# Antibody substitutions against a cupin domain

The target is a cupin type-2 domain-containing protein from Chloroflexota.

Target sequence: MGVIHRLQSQEHGELRWEGVPVRAYGPENSRAKDATRQILIGNDEGAQNFHLRYFAVQPGGHTSLDQHAHDHGVYVLHGRARLRLGDEEHEVRAGDAIYIPGNEVHQFFALGDEAFGFLCVVPAKR

Starting antibody Fv, numbered sequentially along each chain: VH: EVQLVQSGAEVKKPGESLKISCKGSGYNFEDYWVAWVRQMPGKGLEWMGMIEPFDGDDRYSPSFQGQVTISADKSITTAYLQWSSLKASDTAMYYCARVYYATPSGLRYWGQGTLVTVSS VL: DIVMTQTPLSSPVTLGQPASISCRSSQSLLDVEKIQFLSWLQQRPGQPPRLLIYKASDRASGVPDRFSGSGAGTDFTLKISRVEAEDVGVYYCMQDLIARYTFGGGTKVEIK

A model of the two together, with the target as the first chain:
């Protein structure tokens, strides 16, 4: 009934979990740059209320500029980033927990020479 | 070749449910979002929402949040737009379009449209 | 949401003459990678929309060079250098900067 994805490795600063596909974004000049996503707990695991996702952003990369009705709970696993959050900008780093309210514009920009990685919890239905 | 083929026209009464489809072919369906666009008779285009078939990540326009359900079945490469209770004001043409989320390439590939007519 | 305002609403044009359509967004469509997230669509009578221009100025495959897009930030223009009979239809600007698509109200181009 339950599912376990074991942490298996780290490649170029990016964590990898057994049985979880990595989705990379396209080349430069894309909506996101040098970013990947792994859905650790989602539809394939039978999750009904929430999804848990891992994102990694290589140095100089960034997530997409996003705004949507659902909220996010974010926990930073490694690295540092500049976070655009509404009209504000913040520096965030490993150990930080971040709440992104519904409809709040947000974007992460990896800082330094270490990959930026975070967990993201969202509703299963968004 | 990339194709989006929509289900046929529908004539319904107010209060009935409806689910229309958009089948993608000629590409890896999981790699692209599918958007739904409404066009009321004589009116412009309205983005309703979109879905990423890979994980079911959906986004809705505020005007359509809670009014429709967008879904996908990746095993048959098909996206859906669904109403639980149609209104006469839902009479419109509905298009699906393929979205390449990773880079802005506009909405290059469109379905042929599904005309939905809701009248008593 | 980003509001897209098109002018004019209707553009009757003599065959072979130019047409120009304006689109204004309520906020800049320039992203951090310097891409303008503005597209132009054409909808001929009875047909689905067709992509003409993306990234403000890049023509989509198969689009004749009489169509050109220009502009940056909040102000964009679609030009048709010599209007032909098949150019009759409604033209829409569209933004997808925040991945939350919004369209202009449309501009009807017709032969007078």
């Amino acid at each position: 009934m339950g599912v376990i994805h074991r942490l298996q490795s780290q490649e170029h600063g990016e964590l990898r979990w057994e049985g979880v596909p990595v989705r990379a974004y396209g080349p430069e000049n894309s909506r996101a740059k040098d970013a990947t996503r792994q859905i650790l707990i989602g539809n394939d695991e039978g999750a009904q209320n929430f999804h848990l996702r891992y994102f990694a952003v290589q140095p100089g990369g960034h997530t997409s500029l996003d705004q949507h009705a659902h909220d996010h709970g974010v926990y930073v696993l490694h690295g540092r980033a500049r976070l655009r959050l509404g009209d504000e900008e913040h520096e965030v780093r490993a150990g930080d927990a971040i709440y992104i309210p519904g409809n709040e514009v947000h974007q992460f920009f990896a800082l330094g020479d270490e990959a930026f990685g975070f967990l993201c919890v969202v509703p299963a239905k968004r | 070749e990339v194709q989006l083929v929509q289900s046929g026209a529908e004539v319904k009464k107010p209060g009935e449910s409806l689910k229309i489809s958009c089948k993608g072919s000629g590409y890896n369906f999981e790699d692209y979002w599918v958007a739904w666009v409404r066009q009321m008779p004589g009116k412009g285009l309205e983005w309703m929402g979109m879905i990423e078939p890979f994980d079911g990540d959906d986004r809705y326009s505020p005007s359509f949040q809670g009014q429709v359900t967008i879904s996908a079945d990746k095993s048959i490469t098909t996206a859906y737009l669904q109403w639980s209770s149609l209104k006469a004001s839902d009479t419109a043409m509905y298009y699906c379009a393929r979205v390449y989320y990773a880079t802005p390439s506009g909405l290059r590939y469109w379905g042929q449209g599904t005309l939905v007519t809701v009248s008593s | 949401d980003i509001v897209m305002t098109q002018t004019p609403l209707s553009s009757p044009v003599t065959l072979g003459q130019p047409a120009s359509i304006s689109c204004r967004s309520s906020q800049s469509l320039l992203d951090v990678e310097k891409i303008q997230f503005l597209s132009w669509l054409q909808q001929r009578p009875g047909q689905p929309p067709r992509l003409l221009i993306y990234k403000a100025s890049d023509r989509a495959s198969g689009v004749p060079d009489r169509f050109s897009g220009s502009g940056a930030g909040t102000d964009f223009t679609l030009k048709i250098s010599r209007v032909e009979a098949e150019d009759v239809g409604v033209y829409y600007c569209m933004q997808d900067l925040i991945a939350r698509y919004t369209f202009g109200g449309g501009t009807k181009v017709e032969i007078k």

Every structure and outcome here is a computed view of the interface, not a laboratory measurement.

## 1. VH E30D

With VH E30D, is binding to the target tightened or loosened?

Prediction: Seemingly neither. In CDR-H1, the glutamate only grazes target R23, and the shorter aspartate does the same with the same charge. The starting design remains the running best.

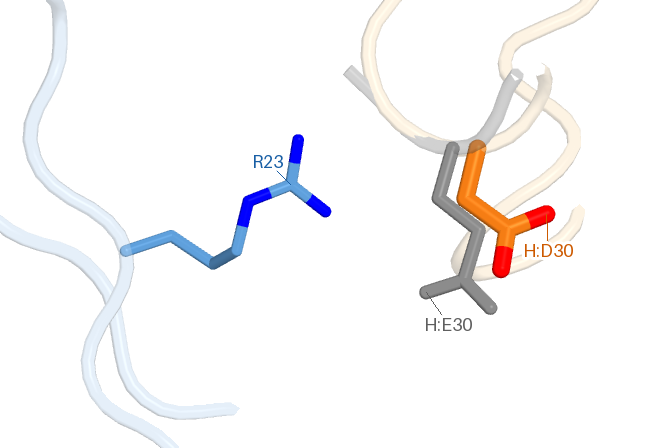
VH E30D beside target R23, with the old side chain in gray, the new one in orange and the target's residues in blue. Throughout, dashed lines are the polar contacts of just the one model drawn; the text goes by what most predictions agree on, which may be fewer bonds.

## 2. VH D57W+Y101S + VL I35Y

Is VH D57W+Y101S + VL I35Y harmful or helpful to the complex?

Prediction: Harmful. In the running best, VH D57 in CDR-H2 forms a salt bridge with target R53, and VL I35 in CDR-L1 rests against target N29. VH Y101 in CDR-H3 lies against target Y25 and R31, makes a backbone hydrogen bond to R31, and hydrogen-bonds to S64 and D66.

The mutant cannot be placed reliably on the target, so its contacts are unknown. Losing an acid and a well-connected ring could explain the decline, but no substitution can be singled out. None is kept.

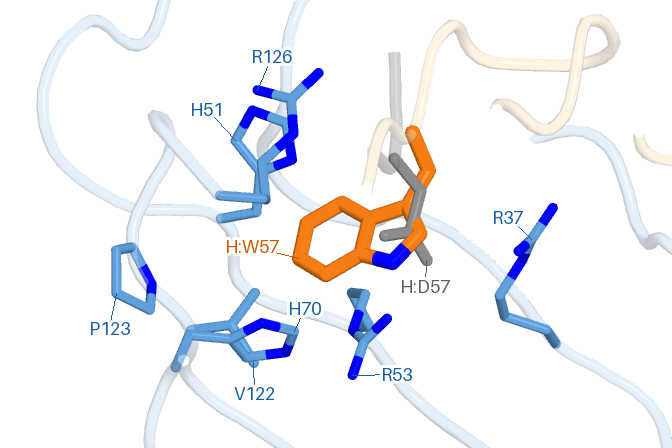
VH D57W with nearby target residues, including R37, H51, R53 and H70.

## 3. VH D58E + VL R100Y

Is binding impaired by VH D58E + VL R100Y?

Prediction: No, it's preserved. In CDR-H2, VH D58 skims target K125, while the longer glutamate leans on target R126. In CDR-L3, VL R100Y trades a hydrogen bond to target N103 for packing against target Q67. Elsewhere, packing is gained at target A69 and N29 and lost at I39. The exchanges seem to balance, and the running best stands.

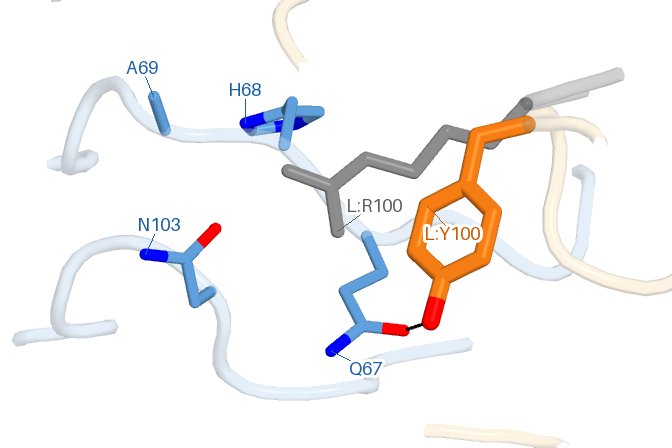
VL R100Y with target Q67, H68, A69 and N103.

## 4. VL I98N

Is the VL I98N mutant a weaker or stronger partner for the target?

Prediction: Apparently neither. This CDR-L3 isoleucine sits against target L65 and Q67. Asparagine keeps the L65 contact and hydrogen-bonds to Q67, which may make up for its smaller nonpolar surface. The running best retains isoleucine.

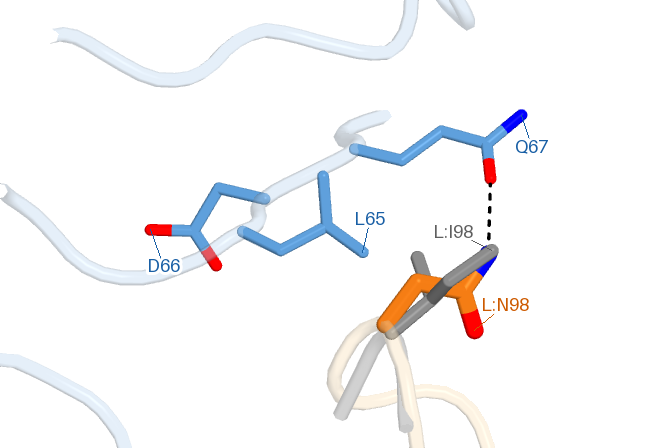
VL I98N with target L65, D66 and Q67.

## 5. VL I35A

With VL I35A, is binding tightened or loosened?

Prediction: Loosened, by the look of it. The CDR-L1 isoleucine reaches target N29, whereas alanine makes no lasting contact, probably because it is too short. VH F54 also loses its packing against target I39. New polar contacts with target R23 and R31 apparently fail to compensate, and the substitution is dropped.

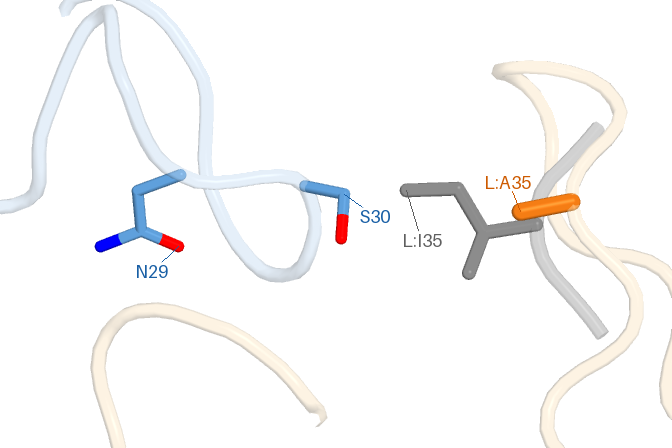
VL I35A with target N29 and S30.

## 6. VH F54Y+A102G

Is VH F54Y+A102G harmful or helpful to the complex?

Prediction: Helpful, making this the new running best. In CDR-H2, VH F54 covers target P21, R23 and I39, and tyrosine keeps R23 and I39. In CDR-H3, VH A102 makes backbone hydrogen bonds with target S30 and R31, while glycine only brushes R31. These contacts do not explain the gain, and neither substitution can be credited alone.

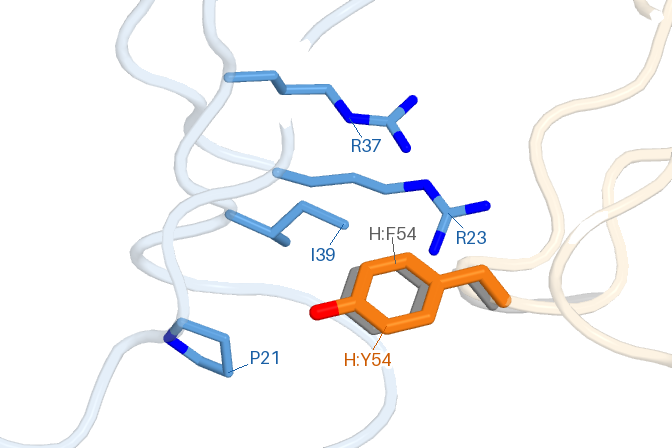
VH F54Y with target P21, R23, R37 and I39.

## 7. VH G56S+Y100D + VL F37L

Is binding impaired by VH G56S+Y100D + VL F37L?

Prediction: Not at all; it's greatly enhanced, and all three substitutions join the running best. Their own contacts change little. VH G56S in CDR-H2 keeps a faint touch on target K125 and gives up another on N43. In CDR-H3, VH Y100 has no stable contact, and aspartate just reaches target P27 and R31. In CDR-L1, VL L37 lies against target R31, as the phenylalanine does.

The antibody, however, shifts on the target. VH Y101 settles against target N29 and S30, and the backbones of VH G102 and target P27 hydrogen-bond, while contacts with target I39, D66 and Q67 are lost. The benefit may come from this reseating of CDR-H3, though which substitution drives it is unknown.

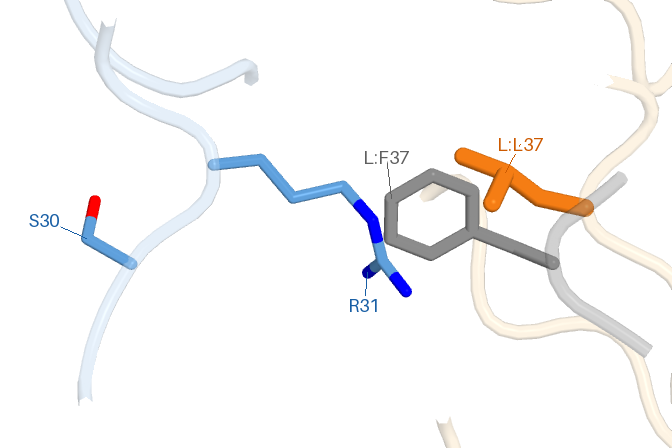
VL F37L with target S30 and R31.

## 8. VL R100P

Is the VL R100P mutant a weaker or stronger partner for the target?

Prediction: Stronger, it appears, and it becomes the running best. The arginine rests on target Q67 and hydrogen-bonds to target N103, while proline scarcely meets Q67. Yet nearby VL I98 now presses against target D66 and Q67, and VH R59 regains its salt bridge with target D66.

Tyrosine here is neutral in mutant 3, albeit in a different background, so removing arginine may not be enough. Proline's constrained backbone perhaps holds CDR-L3 in a shape that suits its neighbours.

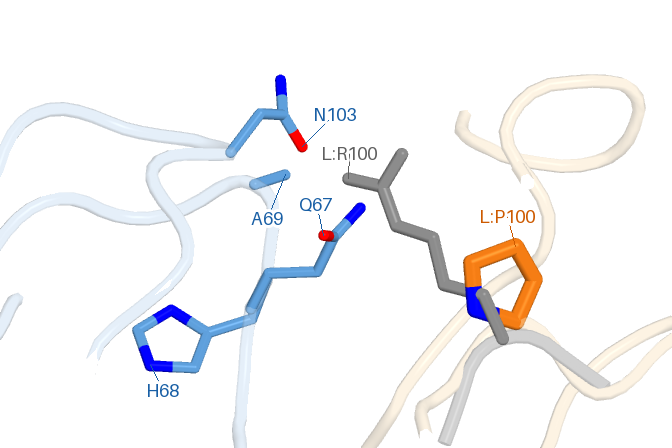
VL R100P with target Q67, H68, A69 and N103.

## 9. VH W33S

With VH W33S, is binding tightened or loosened?

Prediction: Loosened, it seems. The CDR-H1 tryptophan lies against target N29 and hydrogen-bonds to its backbone, whereas serine has no persistent contact. The large indole ring probably supplies reach and shape that a small hydroxyl side chain cannot. Tryptophan stays.

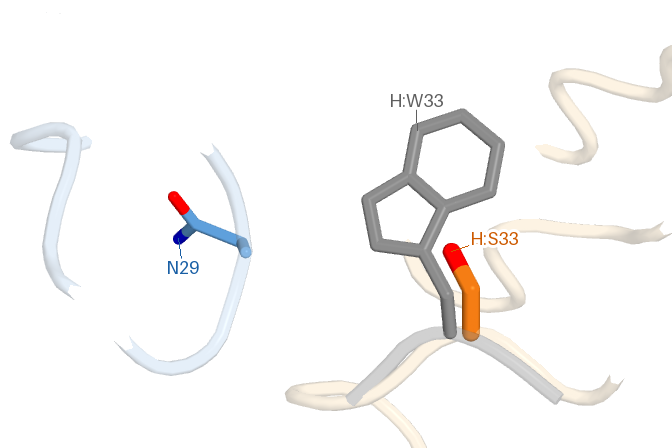
VH W33S with target N29.

## 10. VH D57F+D100L + VL E33R

Is VH D57F+D100L + VL E33R harmful or helpful to the complex?

Prediction: Very harmful. In the running best, VH D57 forms a salt bridge with target K125, and VH D100 grazes target P27 and R31. VL E33 in CDR-L1 pairs with target K33 and hydrogen-bonds to target H62.

No dependable arrangement emerges for the mutant. Removing acids and adding a positive charge opposite a basic surface is a plausible cause, though each substitution's share is unclear. All are discarded.

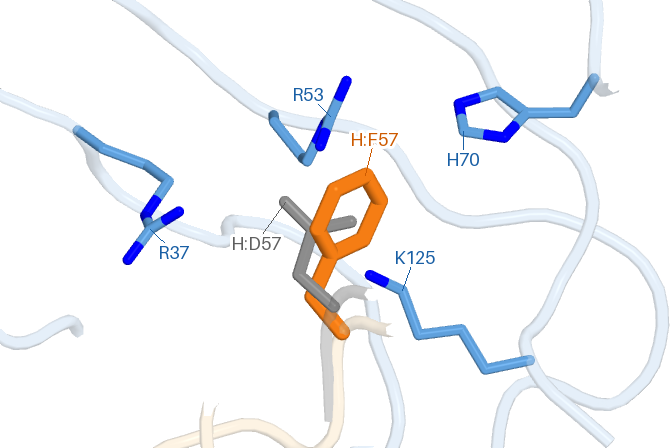
VH D57F, with the mutant laid onto the earlier design's pose, beside target R37, R53, H70 and K125.

## 11. VH E30W+D31Y

Is binding impaired by VH E30W+D31Y?

Prediction: Yes, impaired. In CDR-H1, VH E30 brushes target R23 and VH D31 forms a salt bridge with it. The new tryptophan finds no regular partner, and the tyrosine only skims target N29. Next door, VH Y32 loses target E28 and VH W33 loses target N29. Although VH D55 picks up a salt bridge to target R23, swapping these acids for bulky rings seems to unsettle the loop. The running best is unchanged.

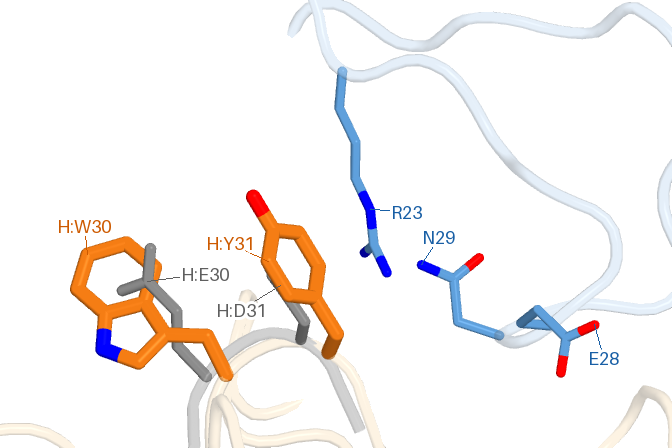
VH E30W+D31Y with target R23, E28 and N29.

## 12. VH E52R + VL D31Y

Is the VH E52R + VL D31Y mutant a weaker or stronger partner for the target?

Prediction: Far weaker, it appears. VH E52 in CDR-H2 forms salt bridges with target R23 and R37. Arginine loses them and puts a positive charge beside R37. In CDR-L1, VL D31 hardly touches target R31, while tyrosine fits against target R31 and L65 and hydrogen-bonds to Q107 and the R31 backbone. Nearby VL E33 loses its bond to target H62.

The charge reversal is the likelier cause, outweighing the added contacts, but it is not tested alone. Neither substitution is kept.

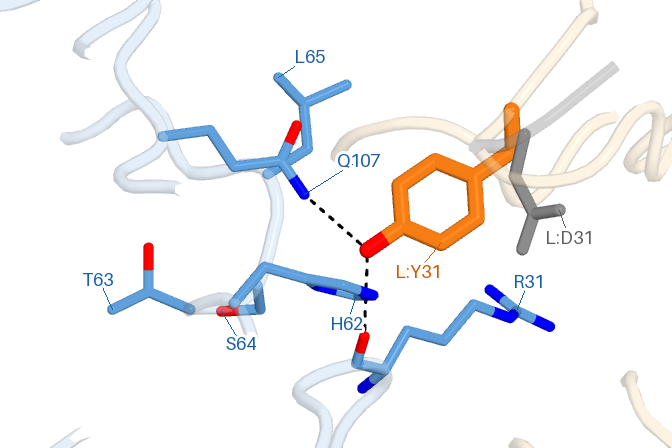
VL D31Y with nearby target residues, including R31, H62, L65 and Q107.

## 13. VL A99Q

With VL A99Q, is binding tightened or loosened?

Prediction: Seemingly neither. The CDR-L3 alanine lightly touches target Q67, and glutamine does little more, brushing target D66 and Q67. Its amide gains no hydrogen bond to the target, and the running best keeps alanine.

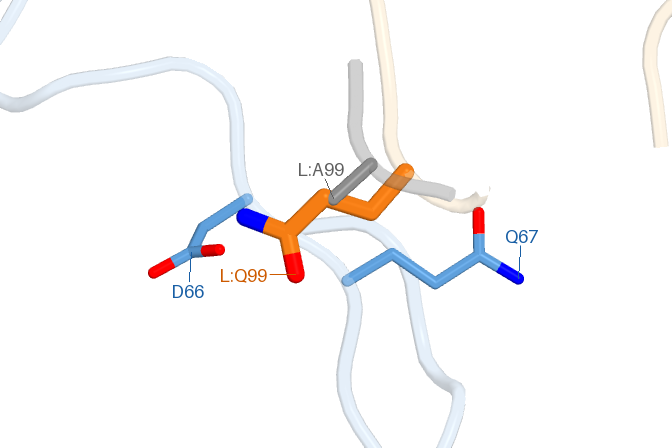
VL A99Q with target D66 and Q67.

## 14. VH D100N+G102N

Is VH D100N+G102N harmful or helpful to the complex?

Prediction: Neither; roughly neutral. In CDR-H3, VH D100N stays peripheral, grazing target E28 and R31 instead of P27 and R31. VH G102N exchanges a backbone hydrogen bond with target P27 for packing and a hydrogen bond with target E28. VH Y101 also gains packing on target E28 but loses its backbone bond to P27, and VH W33 releases target N29. Gains and losses appear to cancel, so the running best stands.

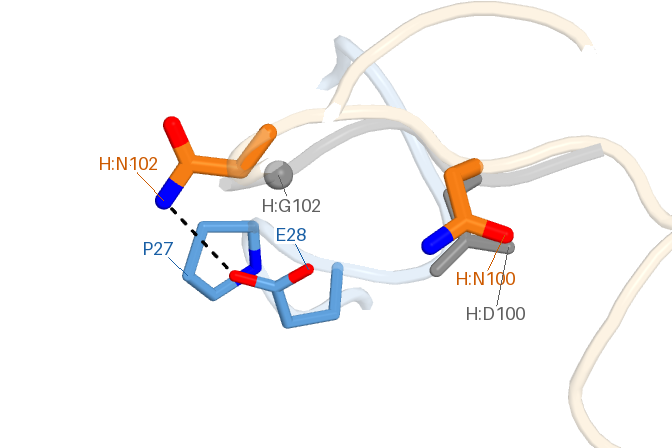
VH D100N+G102N with target P27 and E28.

## Which design comes out best?

Mutant 8 is the overall best, carrying VH F54Y+G56S+Y100D+A102G + VL F37L+R100P. It is predicted to bind far better than the start, and its interface is modelled with confidence.

Its sequence: VH: EVQLVQSGAEVKKPGESLKISCKGSGYNFEDYWVAWVRQMPGKGLEWMGMIEPYDSDDRYSPSFQGQVTISADKSITTAYLQWSSLKASDTAMYYCARVDYGTPSGLRYWGQGTLVTVSS VL: DIVMTQTPLSSPVTLGQPASISCRSSQSLLDVEKIQLLSWLQQRPGQPPRLLIYKASDRASGVPDRFSGSGAGTDFTLKISRVEAEDVGVYYCMQDLIAPYTFGGGTKVEIK

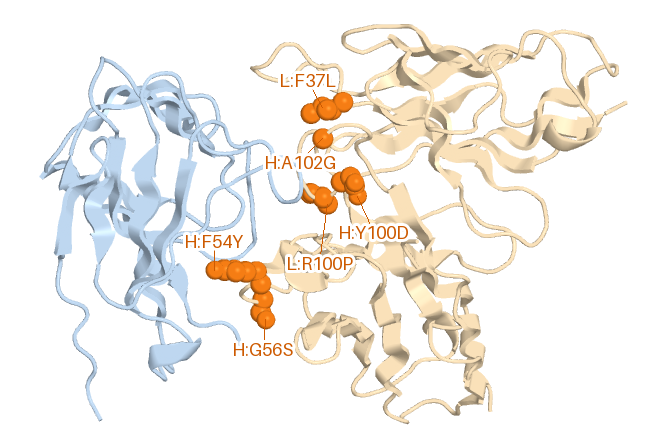
The whole final complex, with the target pale blue, the antibody pale orange and side chains that differ from the start as orange spheres.

## What does this target want from a binder?

The predictions favor acids opposite the target's basic residues. VH D31, E52 and D55 engage the target's R23 and R37 patch. VH D57 pairs with target K125, VL E33 with target K33, and VL D96 with target R31. Conversely, basic VH R59 meets target D66.

They also favor aromatic VH Y32, W33 and Y101 along the target loop from P27 to R31, with VH Y54 against target R23. Nonpolar VL V32 covers target H62 and F109, while VL L97 and I98 cover target L65, though asparagine is tolerated at VL 98. Proline is preferred at VL 100, probably for loop shape. VH Y54, S56, D100 and G102 and VL L37 are supported only in combination.

The predictions argue against shrinking VH W33 or VL I35. On the evidence of combined substitutions, they also discourage a small residue at VH 101, bulky rings at VH 30, 31 and 57, and especially positive charge in place of VH E52 or VL E33.